# An antibody Fv against a YlxR family protein

Target, a YlxR family protein from Armatimonadota: MTNKGTGNGEAGTGEESPPFVPRSSPPIPPRPAKRTPIRTCVACRTPGGKRGLIRVVRLPDATGVVLDPTGKRSGRGAYVCATVECVNNARKRKAFERSLKVAVTDDVFFALQNAVAEKAENEKGATTMS

Starting Fv (heavy chain HC and light chain LC, each numbered sequentially): VH: QVQLQESGPGLVKPSQTLSLTCSFSGFSLDDKLLAVGWIRQPSGKGLEWLAHIRSKDKKYYNPSLKSRLTISKDTSKNQVSLKITSVTAADTAVYFCARFYYKVGVASSWGQGTLVTVSS VL: DIQMTQSTSSLSASVGDRVTITCRASQSVSYIVNWYQQKPGKAVKLLIYWTSNLLSGVPSRFSGSGSGTDYTLTISSLQQEDFATYFCQQGKSLPYTFGQGTKLEIK

The two are predicted to dock like this:
Amino acid sequence: MTNKGTGNGEAGTGEESPPFVPRSSPPIPPRPAKRTPIRTCVACRTPGGKRGLIRVVRLPDATGVVLDPTGKRSGRGAYVCATVECVNNARKRKAFERSLKVAVTDDVFFALQNAVAEKAENEKGATTMS
Amino acid sequence: QVQLQESGPGLVKPSQTLSLTCSFSGFSLDDKLLAVGWIRQPSGKGLEWLAHIRSKDKKYYNPSLKSRLTISKDTSKNQVSLKITSVTAADTAVYFCARFYYKVGVASSWGQGTLVTVSS
Amino acid sequence: DIQMTQSTSSLSASVGDRVTITCRASQSVSYIVNWYQQKPGKAVKLLIYWTSNLLSGVPSRFSGSGSGTDYTLTISSLQQEDFATYFCQQGKSLPYTFGQGTKLEIK
């Protein structure tokens, strides 16, 4: 004799919580690594770039672009390998202008080449391309 | 618009100190990538880099003149100054102020230059 | 110090000529060579930076090339306004150094 007409409306069955037992705190799992998008170079399209990436950001008022060496500036960004070849190619192909939809001045390219030179100094012979 | 303009004494007597001021606009020396500095040209001769100064008061001098050169800045006035002590006729030149991207090693913008003559 | 040598101090040419100005460094400068134009009564102008990057507003008849110690500036079809003195400069290490200049004159 089985009670199948179970409208035992345990709708709202008080899955009444049992007396509160503090859950033993499981070990907090390691925080997932911060999800950052994998950025690609606007010139060579290499993910993560050759020698890393340098960020250029469009100003919030859309009057131009600036270098963002810390990556902390708000706004739409574009990325280029920290190499002379990729910066020169991005300039020749107007890759930043297409990506950011704003004019890019020679001063931005001077700043990029300055940053490429500075990264090479910081790597002090420890980094040799194979 | 980037502009640089030199101001100097025109004429200086030998053994005196030559003082130059560069007034600039359209950029700031708080920018870590920039420097302002000095290049000179004796009459009919080539160009000689003398010194530049960048953010955080970092200063760089041509070793051939280092003991006689002092570069300084006044960030609130957008000015950079150069002093050259114990001048001789060899210091007669047109003096240019220039903005550098110092790691690139390029003088991206130049002033018109100011002539300084060292003569008794 | 890195010396920059422009072996030709003066060059005569006519409008329409192709002109090449050379510059040699005493040691490798890793492409960090800039070219400047100087005219009497005018501010010195940067034309080309890091060997081959032509500044905006500089006519496309100007070009630069080179590697290691040997660098060139080329004007493909000389115009009246191109008669000036041209300097190469290395920016790889301090002190920055310039070639002695090449004065380009009307033939």

Every structure and binding outcome here was a prediction from a modelled interface, not a measurement.

## Contacts around target F110 and N114

Once HC L33T and HC K103G were made, predicted binding stayed about level with the starting design, which remained the incumbent. Threonine kept target N114 but lost A111, while glycine kept the backbone hydrogen bond to N114 but gave up packing against N114, A117 and E118. Hydrogen bonds from HC V104 and LC Y49 also disappeared. The contacts did not explain why these losses cost so little.

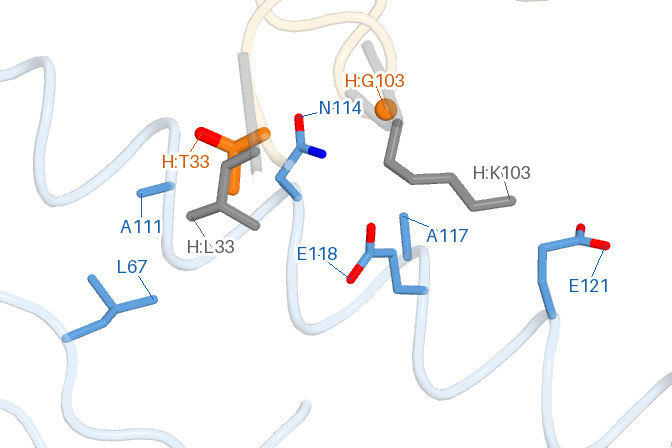
HC K103G and HC L33T near target A111, N114, A117 and E118, with old side chains gray, new ones orange and target residues blue. Here and below, any dashes link polar atoms that lie close in one sampled model; the description keeps to bonds found in a majority of the models.

The mutant bearing HC Y101F and LC Y49L outperformed the incumbent in the predictions and replaced it. HC F101 lost the tyrosine's hydrogen bond to target D107 but still lay against D107, F110 and A111. In the framework, LC L49 traded a hydrogen bond to target R91 for contact with F109 and kept F110, although HC V106 lost touch with that ring. Shedding a hydroxyl beside this nonpolar patch may have helped, but neither mutation was tested alone.

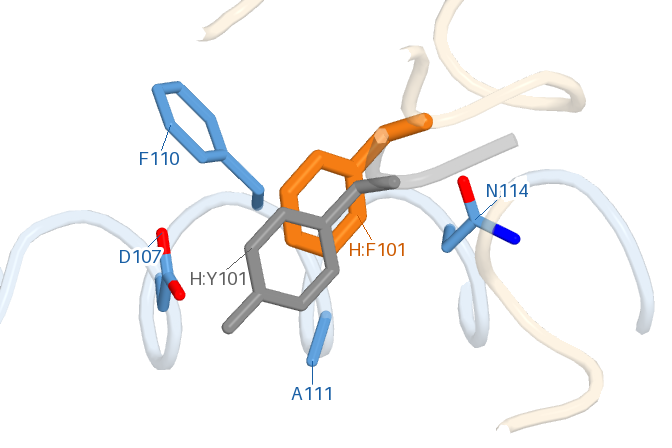
HC Y101F beside target D107, F110, A111 and N114.

Introducing HC L33N and HC S108M lowered predicted binding sharply. The asparagine, in CDR-H1, gained a hydrogen bond to target N114 but lost A111, and the methionine, in CDR-H3, met F110 as serine had. The pose shifted, and LC L55 lost target D106. One possible reading is that the longer methionine lacked room.

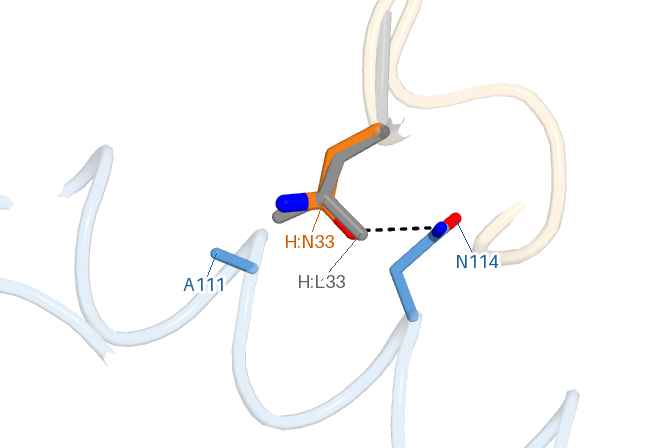
HC L33N near target A111 and N114, with the old binder laid onto the new pose.

Between the incumbent and the mutant with HC R99Y, HC K103R, HC S108Y and LC L49T, the better predicted binder was the incumbent, by far. The mutant could not be placed reliably, so its contacts were unknown. Removing the charge that paired HC R99 with target D107 was a plausible cause, as was disturbing the side chains around target F110.

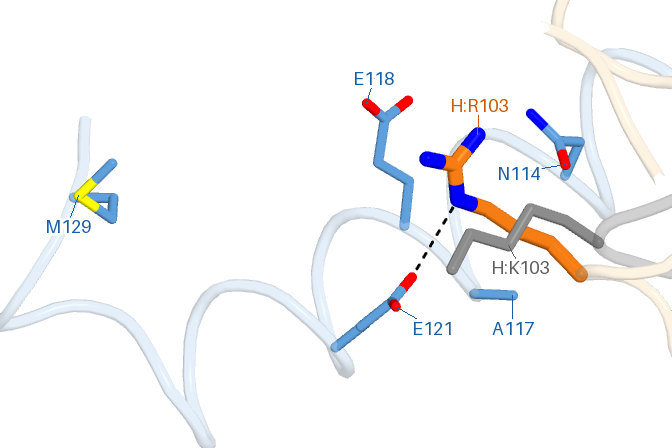
HC K103R with target N114, A117, E118 and E121.

Once HC K32R, HC L33H and HC K103R were made, the modelled interaction strengthened, and all three were carried forward. HC R32 formed a salt bridge with target E118, where lysine had made no steady contact. HC H33 hydrogen-bonded to target N114 and rested against N114 and A115. HC R103 kept the lysine's links to target N114 and E121 and added contact with A117 and E118. Long cationic side chains and a polar ring probably suited this acidic stretch of helix, though the credit could not be divided.

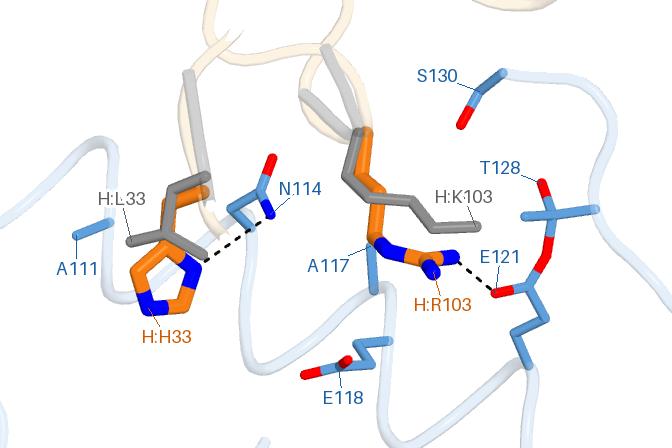
HC K103R and HC L33H facing target A111, N114, A117, E118 and E121.

## CDR-L2 and the heavy-chain loops

The binder bearing HC Y60E and LC S56Y was predicted to outperform the incumbent and took its place. HC position 60 made no steady target contact before or after. LC Y56 gave up the serine's side-chain hydrogen bond to target D106, kept the backbone one, and spread across R91, T105, D106 and F109. This broader coverage seemed the likelier cause, although an indirect effect of the glutamate remained possible.

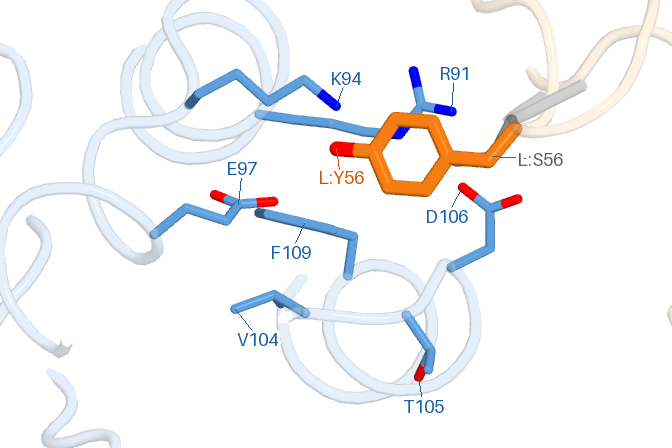
LC S56Y among target R91, T105, D106 and F109.

Introducing HC F101H and LC W50Y greatly reduced predicted binding. LC Y50 touched target V84 and Q113 as tryptophan had, but HC H101 retained only F110, losing D107 and A111. Nearby, HC H33 lost target A111 and A115, and HC R103 lost its backbone bond to N114. New contacts from LC L49 and LC N53 did not compensate. The more polar histidine may have been a poor match for the surface that phenylalanine had covered.

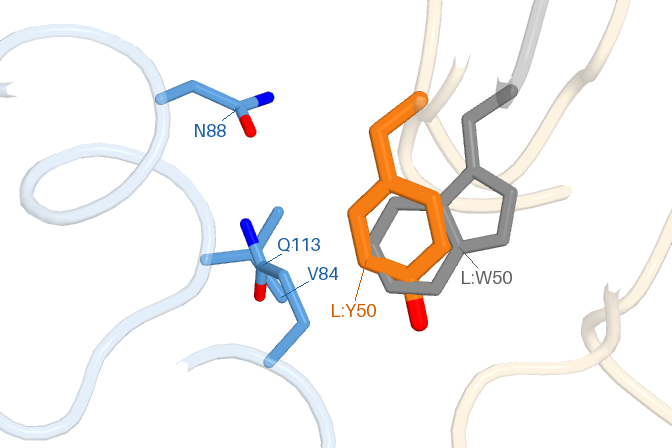
LC W50Y beside target V84, N88 and Q113.

Of the incumbent and the mutant with HC R32L, HC V104P and LC Y56W, the predictions strongly favored the incumbent. No dependable pose emerged for the mutant. Leucine could not preserve the salt bridge to target E118, and tryptophan needed more room than tyrosine. Proline, which restricts the backbone and lacks an amide hydrogen, may have disrupted the bond from HC V104 to target N114.

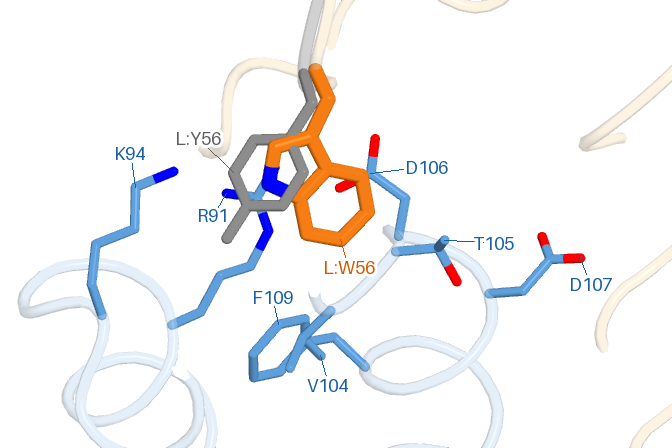
LC Y56W near target R91, T105, D106 and F109, with the mutant laid onto the earlier design's pose.

With HC R32S and LC N53R in place, the predicted interaction was about preserved, and the incumbent stayed. Serine lost the salt bridge to target E118, and HC H33 lost its hydrogen bond to N114. LC R53 settled against target N88, which asparagine had only grazed. Either the lost bonds were worth little or the new contact offset them.

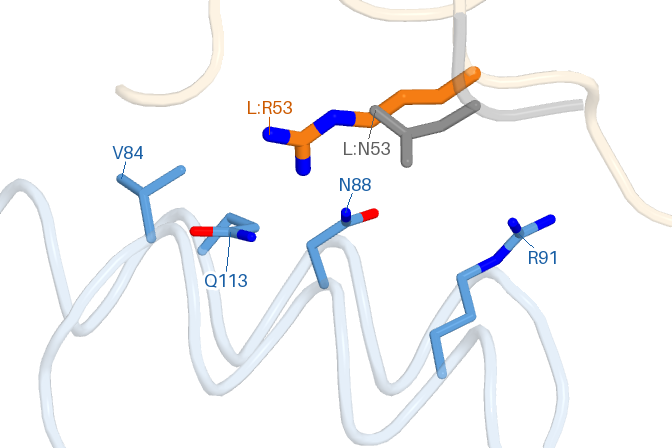
LC N53R near target V84, N88, R91 and Q113.

The mutant bearing the reversions HC R32K, HC F101Y and LC Y56S underperformed the incumbent in the model. Lysine here maintained the salt bridge to target E118. HC Y101 hydrogen-bonded to the backbone of target D107 instead of packing against that residue. LC S56 regained its side-chain bond to target D106 but surrendered the ring's broad contact. Hydrogen bonds appeared to be a poor exchange for packing at these sites.

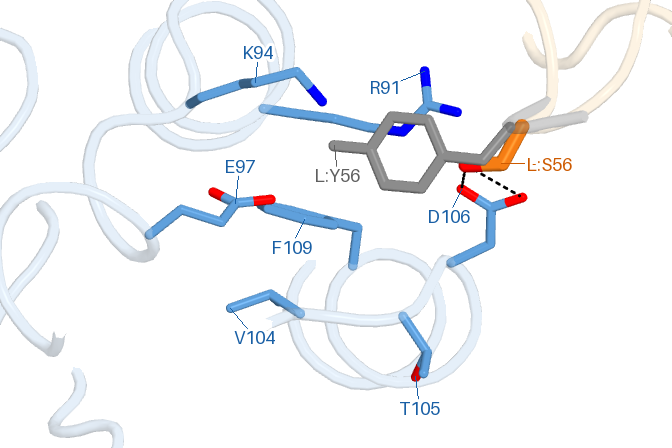
LC Y56S among target R91, T105, D106 and F109.

## CDR-H3 and the neighboring light-chain surface

Introducing HC Y102Q and HC V104I left predicted binding essentially intact, and the incumbent was retained. Glutamine, like tyrosine, only brushed target N114. Isoleucine added target F110 to the valine's contacts with Q113 and N114 but lost the backbone bond to N114. HC R32 gained packing against target E118 while HC H33 lost A111, so small gains and losses may have cancelled.

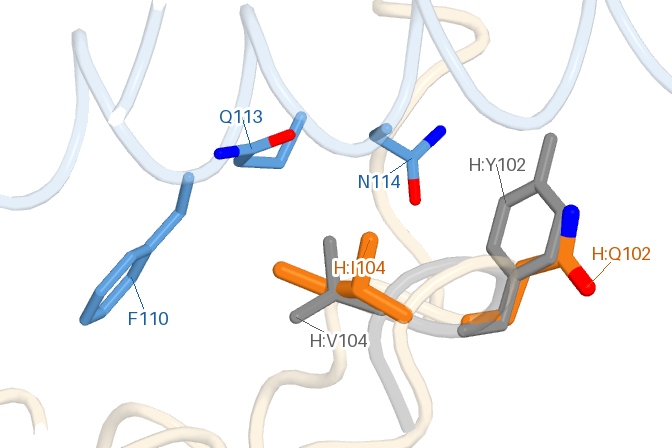
HC V104I and HC Y102Q beside target F110, Q113 and N114.

Between the incumbent and the mutant with HC R32D, HC F101P, LC Y31G and LC L55Y, the incumbent was much the better predicted binder. Modelling gave the mutant no trustworthy placement, leaving only chemical inference. Aspartate put a negative charge where arginine had paired with target E118, and proline removed the ring covering D107, F110 and A111. LC L55 had fitted against target D106 and F110, where tyrosine may have been too bulky, whereas LC Y31 had scarcely reached V84.

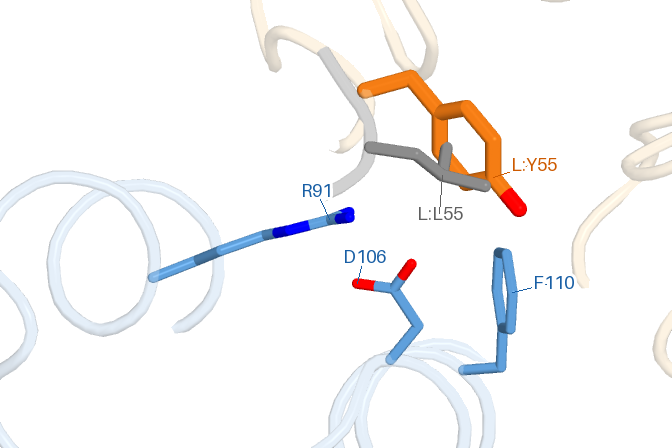
LC L55Y with target R91, D106 and F110.

Once HC H33L, LC L49V, LC W50Q and LC L55N were made, the predicted interaction was severely undermined, and the binding geometry became uncertain. Leucine could not supply the histidine's hydrogen bond to target N114, but earlier incumbents had tolerated it. Suspicion therefore fell more on the LC mutations, which put smaller or more polar side chains at positions that had covered target F110, D106, V84 and Q113.

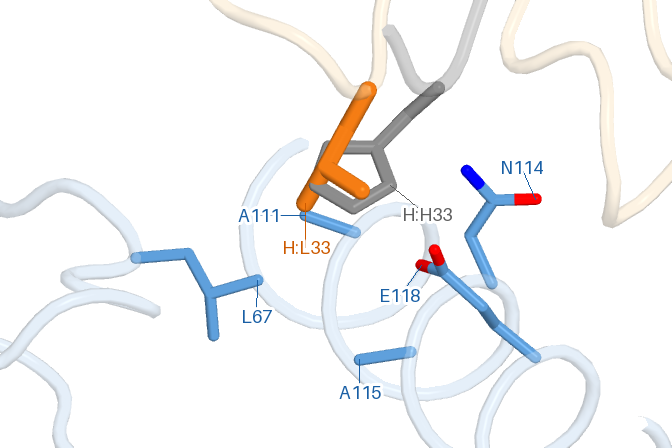
HC H33L near target A111, N114, A115 and E118.

The binder bearing HC F101Y, HC R103K, LC Y56S and LC Y96W fell short of the incumbent in predicted binding. HC Y101 again bonded to the backbone of target D107, and LC S56 again lacked the ring's packing. HC K103 kept the salt bridge to target E121 but lost A117, while HC H33 lost its bond to N114. LC position 96 made no steady contact either way. This second decline with HC F101Y and LC Y56S implicated the pair without separating them.

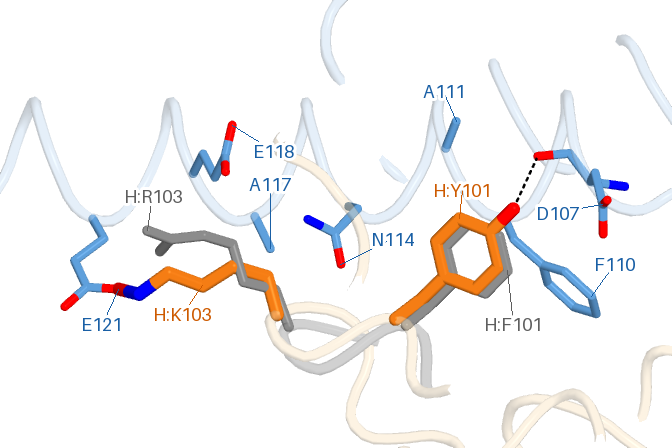
HC R103K and HC F101Y along target D107, F110, N114, A117 and E121.

Introducing HC V104I, HC V106L, LC I32N and LC L49Y raised predicted binding and produced a new incumbent. HC L106 reached target F110, which valine no longer held steadily. HC I104 kept target Q113 and the backbone bond to N114, while LC position 32 stayed out of steady contact. The restored LC Y49 retained target F110 and both touched and hydrogen-bonded to R91. Elsewhere, HC F101 gained target N114, LC N53 bonded to N88, and LC Y56 lost F109. Fuller enclosure of target F110 and R91 may have driven the gain, which also suggested that the earlier improvement owed more to HC Y101F than to LC Y49L.

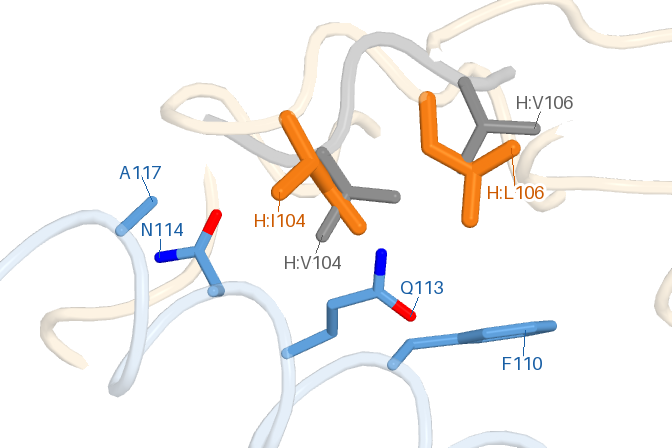
HC V104I and HC V106L beside target F110, Q113, N114 and A117.

Of the incumbent and the mutant with HC S108N and LC L54R, neither was clearly the better predicted binder, so the incumbent stood. Asparagine touched target F110 as serine had. LC R54 kept the hydrogen bond to target R91, a backbone interaction that presumably depended little on the side chain.

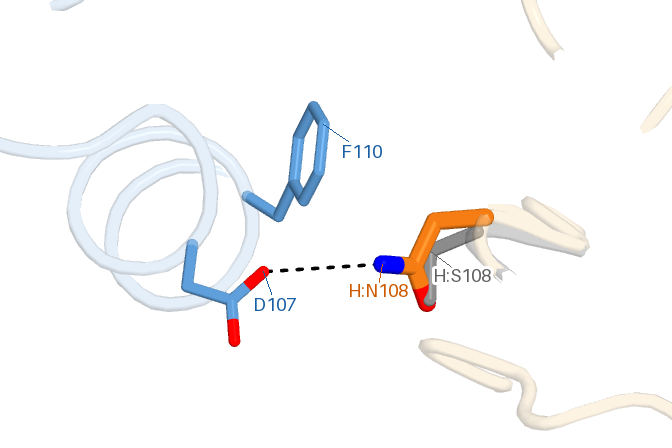
HC S108N near target D107 and F110.

## The assembled interface

The best design carried HC K32R, L33H, Y60E, Y101F, K103R, V104I and V106L, together with LC I32N and S56Y. It was predicted to bind far better than the starting Fv, and its interface was modelled with confidence.

Final Fv: VH: QVQLQESGPGLVKPSQTLSLTCSFSGFSLDDRHLAVGWIRQPSGKGLEWLAHIRSKDKKEYNPSLKSRLTISKDTSKNQVSLKITSVTAADTAVYFCARFFYRIGLASSWGQGTLVTVSS VL: DIQMTQSTSSLSASVGDRVTITCRASQSVSYNVNWYQQKPGKAVKLLIYWTSNLLYGVPSRFSGSGSGTDYTLTISSLQQEDFATYFCQQGKSLPYTFGQGTKLEIK

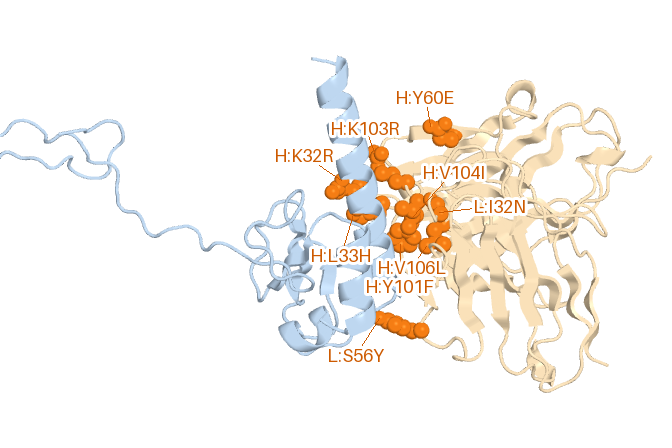
The final complex, with the target pale blue, the binder pale orange and side chains that differ from the start as orange spheres.

The predictions favored a binder that surrounded target F110 with nonpolar and aromatic side chains: HC F101 and L106, and LC L46, Y49 and L55. Large rings extended the interface, with LC W50 on target V84 and Q113, and LC Y56 across R91, T105 and D106. Target N114 was the polar hub, hydrogen-bonded by HC H33 and the backbone of HC 102 to 104. Basic residues at HC 99, 103 and 32 met target D107, E121 and E118 respectively, although mutants without the charge at HC 103 or 32 could hold level.

The predictions disfavored combinations containing proline in CDR-H3, histidine or tyrosine at HC 101, bulky residues at HC 108, loss of HC R99, serine at LC 56, or smaller and more polar residues across LC 49, 50 and 55. Because the mutations always came in groups, each single-position preference remained an inference.